Interviewer: What surface of the target does this antibody cover?

Designer: The target is a ribosomal protein eL8/eL30/eS12/Gadd45 domain-containing protein from Lactobacillaceae. The Fv covers a helix, the loop and strand that follow it, and the C-terminal helix. All structures and outcomes here are computational predictions, not experimental measurements.

Interviewer: The target sequence is: MTIQPAQEKKILGLLGLAQRARQLTTGEELVVAGLSKKQITLVFLASDTGVNTQKKIKDKANFNHIPVVEIFTTQQLTQAIGQPRKVIGVNDPGFAKGMVSLMR

The starting antibody is: VH: EVQLVESGGGLVKPGGSLRLSCAASGFTSSSQNSHWVRQTPEKRLEWVATINSSGSGTYFPDSVKGRFTISRDNAKNSLYLQMNSLRAEDTAVYYCARPGRERGVIYPGRIKVWGQGTTVTVSS VL: DIVMTQTPLSLSVTPGQPASISCKSSQRFDRNELNIVLNWYLQKPGQSPQLLIYYVSDRASGVPDRFSGSGSGTDFTLKISRVEAEDVGVYYCMQSKAGTLTFGGGTKVEIK

Structure prediction before any mutation:
């Protein structure tokens, strides 16, 4: 079962809201650090991300039991938050829960 | 749908060794942590080992640390448990288990996919 | 080490009646913690464990809505609103923290 385009739009909209609320950690190095400090509750990893970055992010997120969303391209994530990023961490549990509920 | 199948169980004397295998069909295992969990004759479930998706990180409870090693071969979609210095209390059904992927999302704590188990008996 | 204490050890339930199973962790989870790995499994006779509930309260795909999970802190509960014959088996809670997995001792559910 695939996520409907309307639900994808809502998820990306929530990412934009979280960015404006300063509830995102963006970029590989900052997300890795944030995962270690338990400051991140959900990770978006661009579907076109390179293998080494995928390994690093997934291993760290999996160890901390943080879900990883891989369904969006770099272009889609960039459009959502207004800057080019392949790796985005969601800091706020409320935003993260809303996004996850749309994927069920 | 992913299926996991364990193999390599059998009867072994105390102090002996066995190597268990777990084959995954369907999806590559490289993106997910994988676990070995055993069920004792008393029906208790006990965690035995975890390996991360790349194979570079491994984790064990004190009861097996130093005796068991876990490895994976992502090209073969396979997970292995090497058991050395076996003891009677290691007698159990051994399961491999891992999170499932759902709609492009990995939920690491959602450990949904389990094999059918392979029996290890450690007895004189 | 973390200990998961599961009660009761067994239940004998009349079909159609509710059942409740408790799991207590020796380690506390903050009520604001989003990613609490507290899962419930059913092992039917002759089968491998089957995931029912993950992350405290999320139902796994295909699990009937008569199953629900709740809890916080150290106390977690699985409820079956109306027990059916197919619900027979042993129920286990599981916790994961810091890369470890810990299982409860199990609760056997039978039909009267």
């Amino acid at each position: 079962m695939t996520i409907q385009p309307a639900q994808e739009k809502k998820i990306l909209g929530l990412l934009g809201l979280a960015q404006r609320a300063r509830q995102l950690t963006t970029g590989e190095e900052l997300v890795v650090a944030g995962l270690s400090k338990k400051q991140i509750t959900l990770v978006f990893l661009a579907s076109d991300t390179g293998v080494n970055t995928q390994k690093k992010i997934k291993d760290k997120a999996n160890f901390n039991h943080i879900p990883v969303v891989e369904i969006f391209t770099t272009q889609q994530l960039t459009q959502a938050i207004g800057q080019p990023r392949k790796v985005i961490g969601v800091n706020d549990p409320g935003f993260a829960k809303g996004m996850v509920s749309l994927m069920r | 749908e992913v299926q996991l199948v364990e193999s390599g169980g059998g009867l072994v004397k105390p102090g002996g060794s066995l190597r268990l295998s777990c084959a995954a069909s369907g999806f590559t295992s490289s993106s997910q942590n994988s676990h070995w969990v055993r069920q004792t004759p008393e029906k208790r479930l006990e965690w035995v080992a975890t390996i991360n998706s790349s194979g570079s990180g491994t984790y064990f409870p004190d009861s097996v640390k130093g005796r068991f090693t876990i490895s994976r071969d992502n090209a073969k979609n396979s997970l292995y448990l090497q058991m050395n210095s076996l003891r009677a209390e290691d007698t159990a059904v051994y399961y491999c288990a891992r999170p499932g992927r759902e709609r492009g999302v990995i939920y690491p704590g959602r450990i949904k996919v389990w094999g059918q188990g392979t029996t290890v008996t450690v007895s004189s | 080490d973390i200990v998961m204490t599961q009660t009761p050890l067994s239940l004998s339930v009349t079909p159609g009646q509710p059942a409740s199973i408790s799991c207590k962790s020796s380690q506390r989870f903050d009520r604001n913690e989003l990613n609490i790995v507290l899962n419930w499994y059913l092992q039917k006779p002759g089968q491998s464990p089957q995931l029912l509930i993950y992350y405290v309260s999320d139902r796994a795909s295909g699990v009937p809505d008569r199953f629900s999970g709740s809890g916080s802190g150290t106390d977690f509960t699985l409820k079956i609103s109306r027990v059916e014959a197919e619900d027979v088996g042993v129920y286990y809670c599981m916790q994961s923290k810091a890369g470890t997995l810990t299982f409860g001792g199990g609760t056997k559910v039978e039909i009267k």

Numbering is sequential along each chain. Antibody residues carry VH or VL, and the rest are the target's. What happens with VH Y59T, VH V105Y and VL V37L together?

Designer: The original residues rest against F63, V69 and H65, respectively. The combination is expected to hurt badly, and no reliable binding pose emerges. Threonine may be too short, or either larger residue may crowd the interface, but the effects cannot be separated. The start remains the running best.

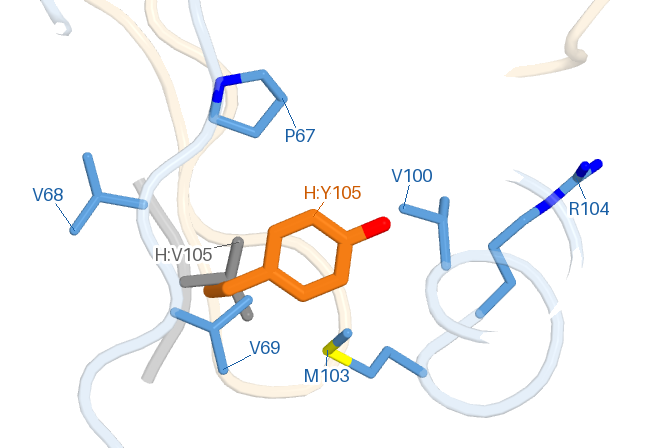
VH V105Y is shown near V69, V100 and M103, with the old side chain gray, the new one orange and target residues blue. Each close-up shows one of several predicted models, with close polar atoms joined by dashes; some don't hold up in repeat predictions, and the text doesn't count them.

Interviewer: What about VH Y59L with VH R103L?

Designer: VH Y59 touches F63, while VH R103 lies against I3 and R104 and hydrogen-bonds to the backbone of M103 and R104. Little change is expected, so neither mutation is kept. VH L59 has no stable contact, and VH L103 meets M1, I3, M103 and R104. New nonpolar packing may offset the losses.

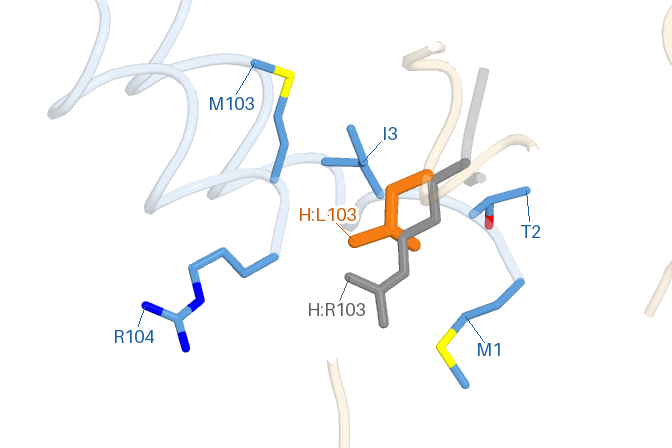
VH R103L is shown with M1, I3, M103 and R104.

Interviewer: And VH S53W alone?

Designer: This CDR-H2 serine hydrogen-bonds to D59 through both backbone and side chain. Tryptophan is expected to help, and the variant becomes the running best. The ring lies along Q54, K55 and K58, and VH V105 gains contact with M103. Broader contact with the helix probably repays the lost hydrogen bonds.

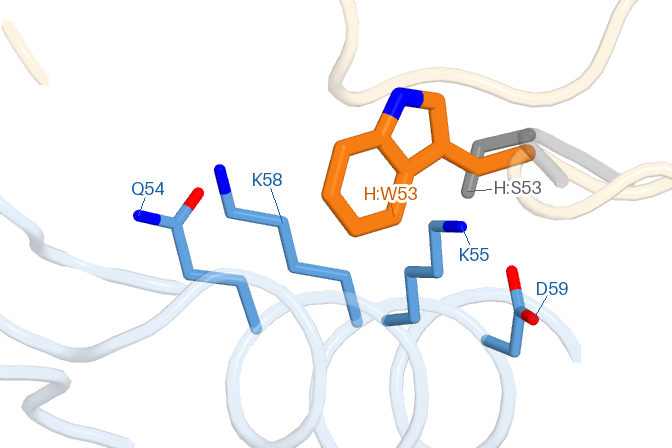
VH S53W is shown with Q54, K55, K58 and D59.

Interviewer: How do VH S54K and VH E102I fare?

Designer: VH S54 touches K55 and hydrogen-bonds to D59, while VH E102 has no regular partner. The pair looks neutral and is set aside. The lysine forms a salt bridge with D59 but sits near the positive K55, so attraction and repulsion may cancel. The isoleucine only grazes M103.

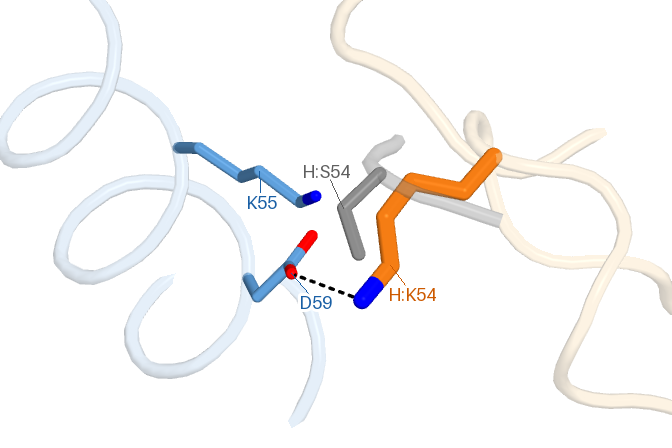
VH S54K is shown with K55 and D59.

Interviewer: What does VH G100E do?

Designer: This CDR-H3 glycine makes no lasting target contact. No real difference is expected, and the running best stands. Glutamate finds no partner either, which probably explains the result, although VL Y55 loses its hydrogen bond to the H65 backbone.

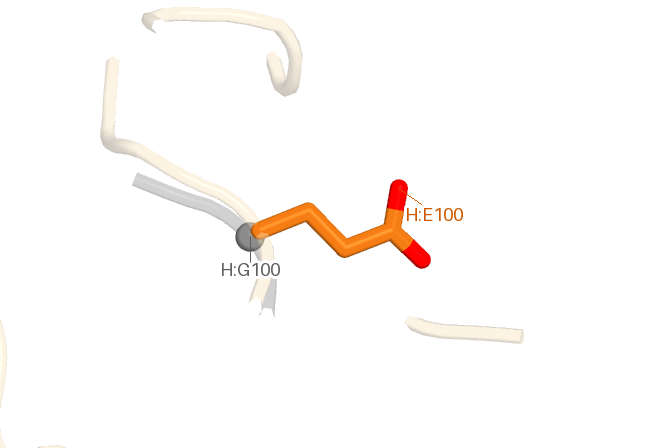
VH G100E is shown with no target residue close enough to draw.

Interviewer: What about VH W53P with VL G99L?

Designer: The tryptophan covers Q54, K55 and K58, and the CDR-L3 glycine just brushes F63. This variant is expected to help greatly, and both mutations carry forward. Proline settles against D59 and N62, while leucine packs against F63. VH N33 gains packing and a hydrogen bond with N62, and VH S31 bonds to E70 as VH G104 lets go of it. Covering an aromatic ring with leucine is a plausible gain, but the credit belongs to the pair.

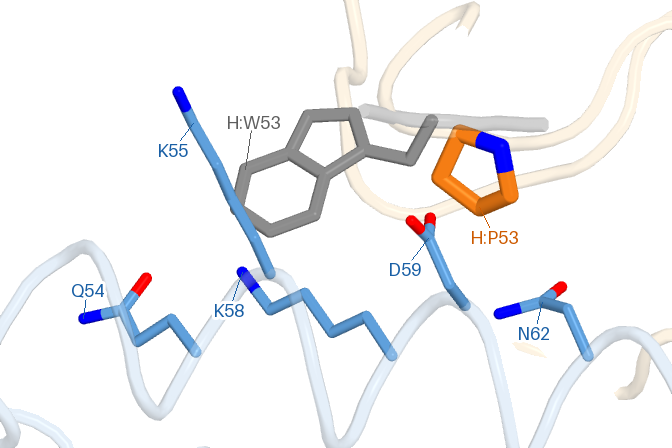
VH W53P is shown with K55, K58, D59 and N62.

Interviewer: How about VH N52H and VH Y107F?

Designer: VH N52 scarcely reaches D59, and VH Y107 rests on P67 and V100. Together the mutations are expected to hurt severely, so they are dropped. Histidine contacts D59 and F63, phenylalanine keeps the tyrosine's partners, and VL A98 loses F63. These contacts do not explain so large a decline.

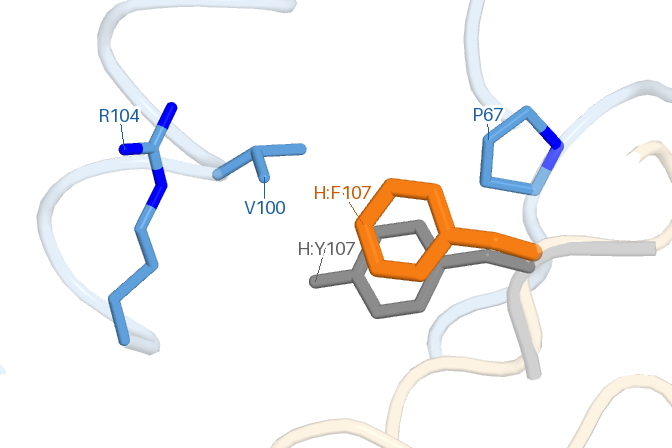
VH Y107F is shown with P67, V100 and R104.

Interviewer: What follows from VH P108A?

Designer: This CDR-H3 proline nestles against N62, H65 and I66. Replacing it is expected to hurt a great deal, so proline stays. Alanine reaches only N62, and the hydrogen bonds from VH S31 to E70 and VH N33 to the N62 backbone disappear. The ring likely both fills the space at the helix end and holds its own loop in shape.

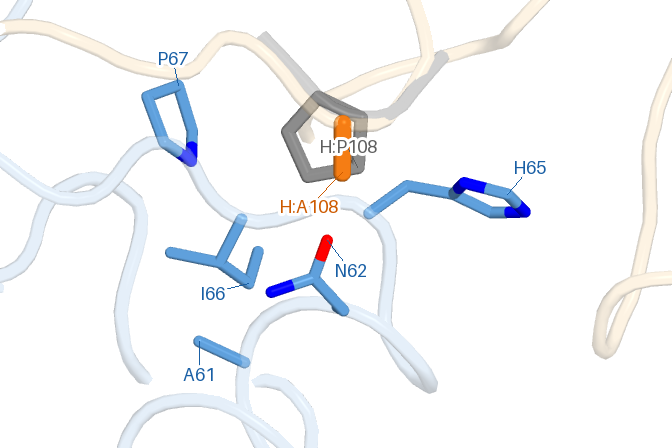
VH P108A is shown with N62, H65, I66 and P67.

Interviewer: And VH S31L with VH N33Q, in CDR-H1?

Designer: VH S31 hydrogen-bonds to K58, E70 and N62, and VH N33 to the N62 backbone. The prediction is about level, leaving the running best unchanged. Leucine lies along Q54, K55 and K58, while glutamine touches N62 without the bond. Added packing may compensate for the missing polar contacts.

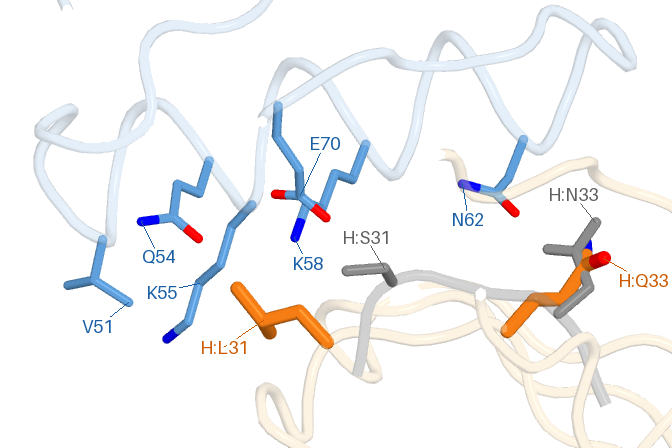
VH S31L and VH N33Q are shown with Q54, K55, K58, N62 and E70.

Interviewer: What is the effect of VH I106P?

Designer: In the running best, this isoleucine only skims N62, P67 and V68. Proline is expected to neither help nor hurt, and is not adopted. Its own contacts are also faint. Neighbouring VH V105 gains P67 and V100, while VH S31 and VH R101 lose their links to E70, perhaps an even exchange.

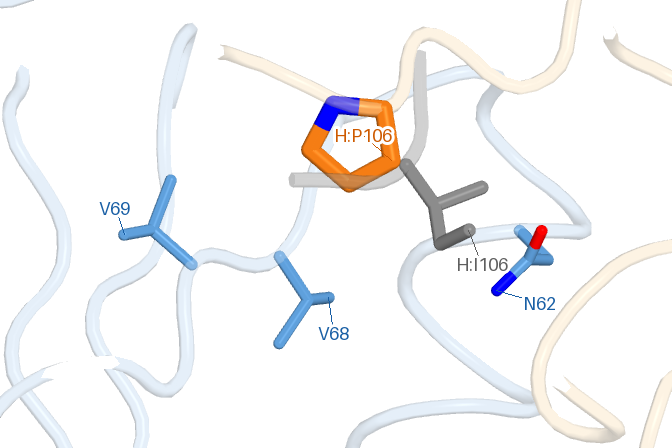
VH I106P is shown with N62, V68 and V69.

Interviewer: How does VH S54M with VL L99V compare?

Designer: The serine hydrogen-bonds to D59, and the leucine covers F63. This pair is expected to hurt and is left behind. Methionine keeps the backbone bond to D59 and reaches Q54 and K55, but lacks the hydroxyl bond. Valine still meets F63, and the salt bridge from VH R101 to E70 goes. The shorter valine may cover the ring less well, though either mutation could be responsible.

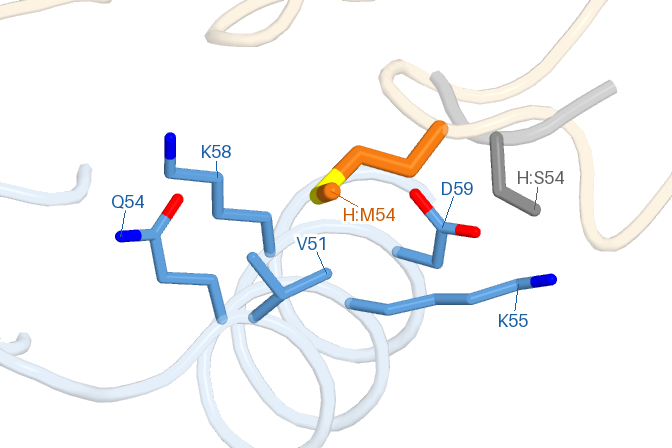
VH S54M is shown with Q54, K55 and D59.

Interviewer: What about VH N52T, VL E33R and VL D58E?

Designer: VH N52 and VL E33 lightly touch D59 and K38, respectively, and VL D58 forms a salt bridge with R104. The set is expected to hurt, so the running best holds. Threonine remains marginal, arginine finds no steady partner, and glutamate keeps the bridge. VL Y55 loses its bond to H65 and VL A98 its contact with F63. Extra positive charge may suit this lysine-rich surface poorly, but that mutation is not isolated.

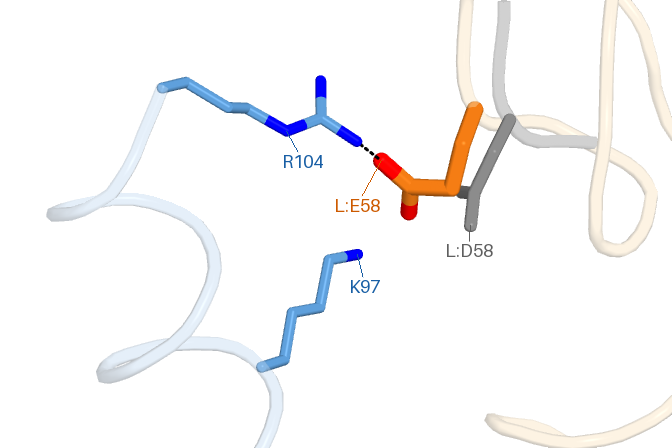
VL D58E is shown with K97 and R104.

Interviewer: And VH I106S with VL N35F?

Designer: The isoleucine has only glancing contacts, while VL N35 bonds to the H65 backbone and touches I66. No net effect is expected, and neither is retained. Serine makes a backbone-to-backbone bond with V68, and phenylalanine lies against T41, I66 and P67. VH S31 loses K58 and N62, possibly cancelling those gains.

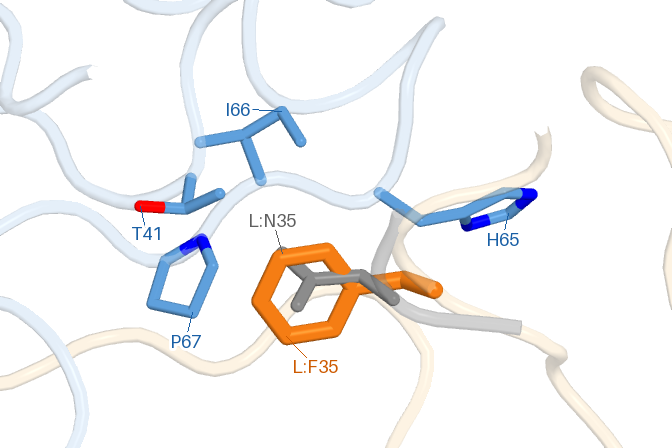
VL N35F is shown with T41, H65, I66 and P67.

Interviewer: What happens with VH P53N?

Designer: Proline sits against D59 and N62. Asparagine is expected to do about as well, so proline remains. The amide hydrogen-bonds to those same residues, while VH S31 again loses K58 and N62. This position apparently accepts either polar or nonpolar contact with the helix.

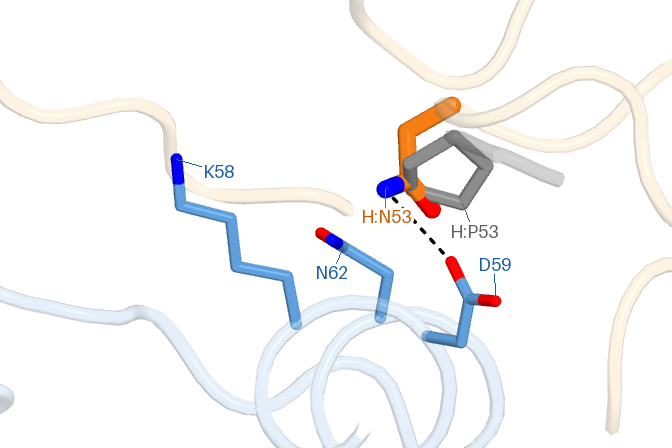
VH P53N is shown with K58, D59 and N62.

Interviewer: How about VH Y59M, VH V105L and VL N35E?

Designer: The tyrosine touches F63, the valine V69 and M103, and the asparagine H65 and I66. These mutations are expected to help, giving a new running best. Methionine keeps F63, which VH N52 now also touches. Leucine spreads across P67, V68, V69, V100 and M103, while glutamate only brushes T41 and P93. Fuller coverage of the hydrophobic patch may outweigh the loss of links to E70, although no single mutation can claim the gain.

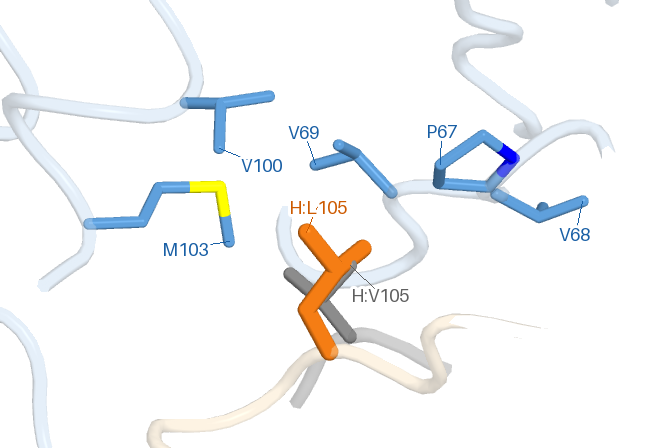
VH V105L is shown with P67, V68, V69, V100 and M103.

Interviewer: What does VH G109L do?

Designer: The glycine makes faint contact with H65. Leucine there is expected to hurt sharply and is rejected. It packs against H65, and CDR-H3 gains backbone bonds to V68 and E70. However, VL S96 loses its bond to H65, VH S56 its bond to D59, and VH L105 its contact with P67. A bulky side chain probably displaces its neighbours or disturbs a turn that needs glycine.

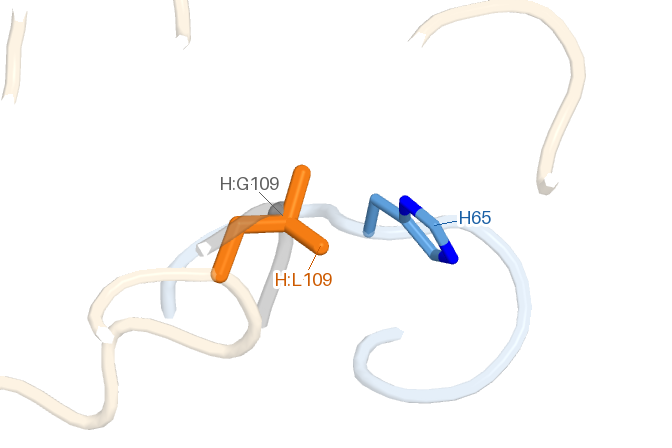
VH G109L is shown with H65.

Interviewer: And VH N33D with VL L99V?

Designer: VH N33 rests on N62 and bonds to its backbone, while VL L99 covers F63. The pair is expected to hurt heavily and is not kept. There is no dependable pose to inspect. Aspartate cannot donate a side-chain hydrogen bond as asparagine can, but glutamine also lost that bond in a neutral variant, so burying a charge is the likelier problem. VL L99V appears in another unfavorable variant and may contribute too.

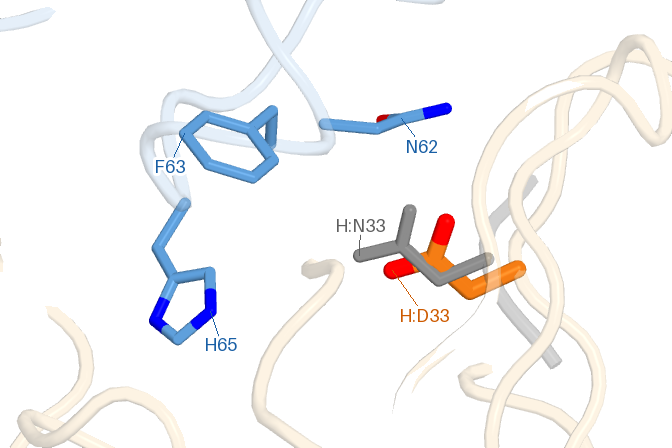
VH N33D is shown with N62, F63 and H65.

Interviewer: Which design is best overall?

Designer: It carries VH S53P, VH Y59M, VH V105L, VL N35E and VL G99L relative to the start. Together they are expected to help greatly, and the interface is modelled with confidence. Its sequence is: VH: EVQLVESGGGLVKPGGSLRLSCAASGFTSSSQNSHWVRQTPEKRLEWVATINPSGSGTMFPDSVKGRFTISRDNAKNSLYLQMNSLRAEDTAVYYCARPGRERGLIYPGRIKVWGQGTTVTVSS VL: DIVMTQTPLSLSVTPGQPASISCKSSQRFDRNELEIVLNWYLQKPGQSPQLLIYYVSDRASGVPDRFSGSGSGTDFTLKISRVEAEDVGVYYCMQSKALTLTFGGGTKVEIK

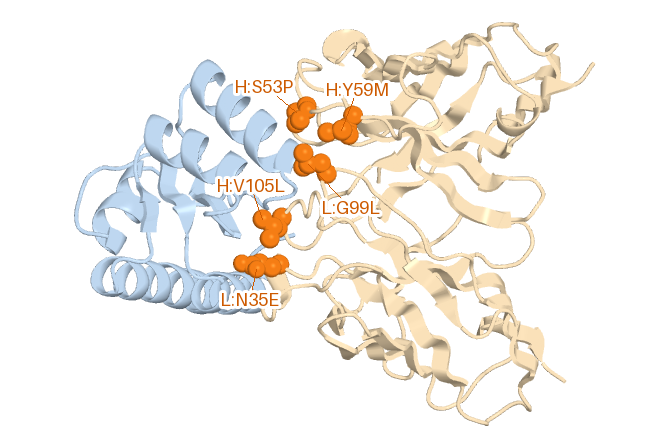
The final complex is shown with the target pale blue, the binder pale orange and side chains that differ from the start as orange spheres.

Interviewer: What does this target want from a binder?

Designer: The predictions favor nonpolar coverage in two places. One is F63, met by VL L99 and VH M59. The other is the patch formed by P67, V68, V69, V100 and M103, met by VH L105 with VH Y107 alongside. Around N62 and H65, they favor proline at VH 108 and glycine at VH 109, each supported by a single-mutation variant.

Along the helix, the favored design uses small, uncharged polar residues: VH S31 for K58, VH N33 for N62, and VH S54 and VH S56 for D59. Proline or asparagine serves at VH 53. At the edge, acidic VL E33 and VL D58 pair with K97 and R104.

The predictions argue against shrinking VH P108 or adding bulk at VH G109. Less certainly, because these came with other mutations, they disfavor a negative charge at VH 33, a positive one at VL 33, tyrosine at VH 105, valine at VL 99, and VH N52H combined with VH Y107F. Added contact tends to be favored only when it costs the neighbouring residues little.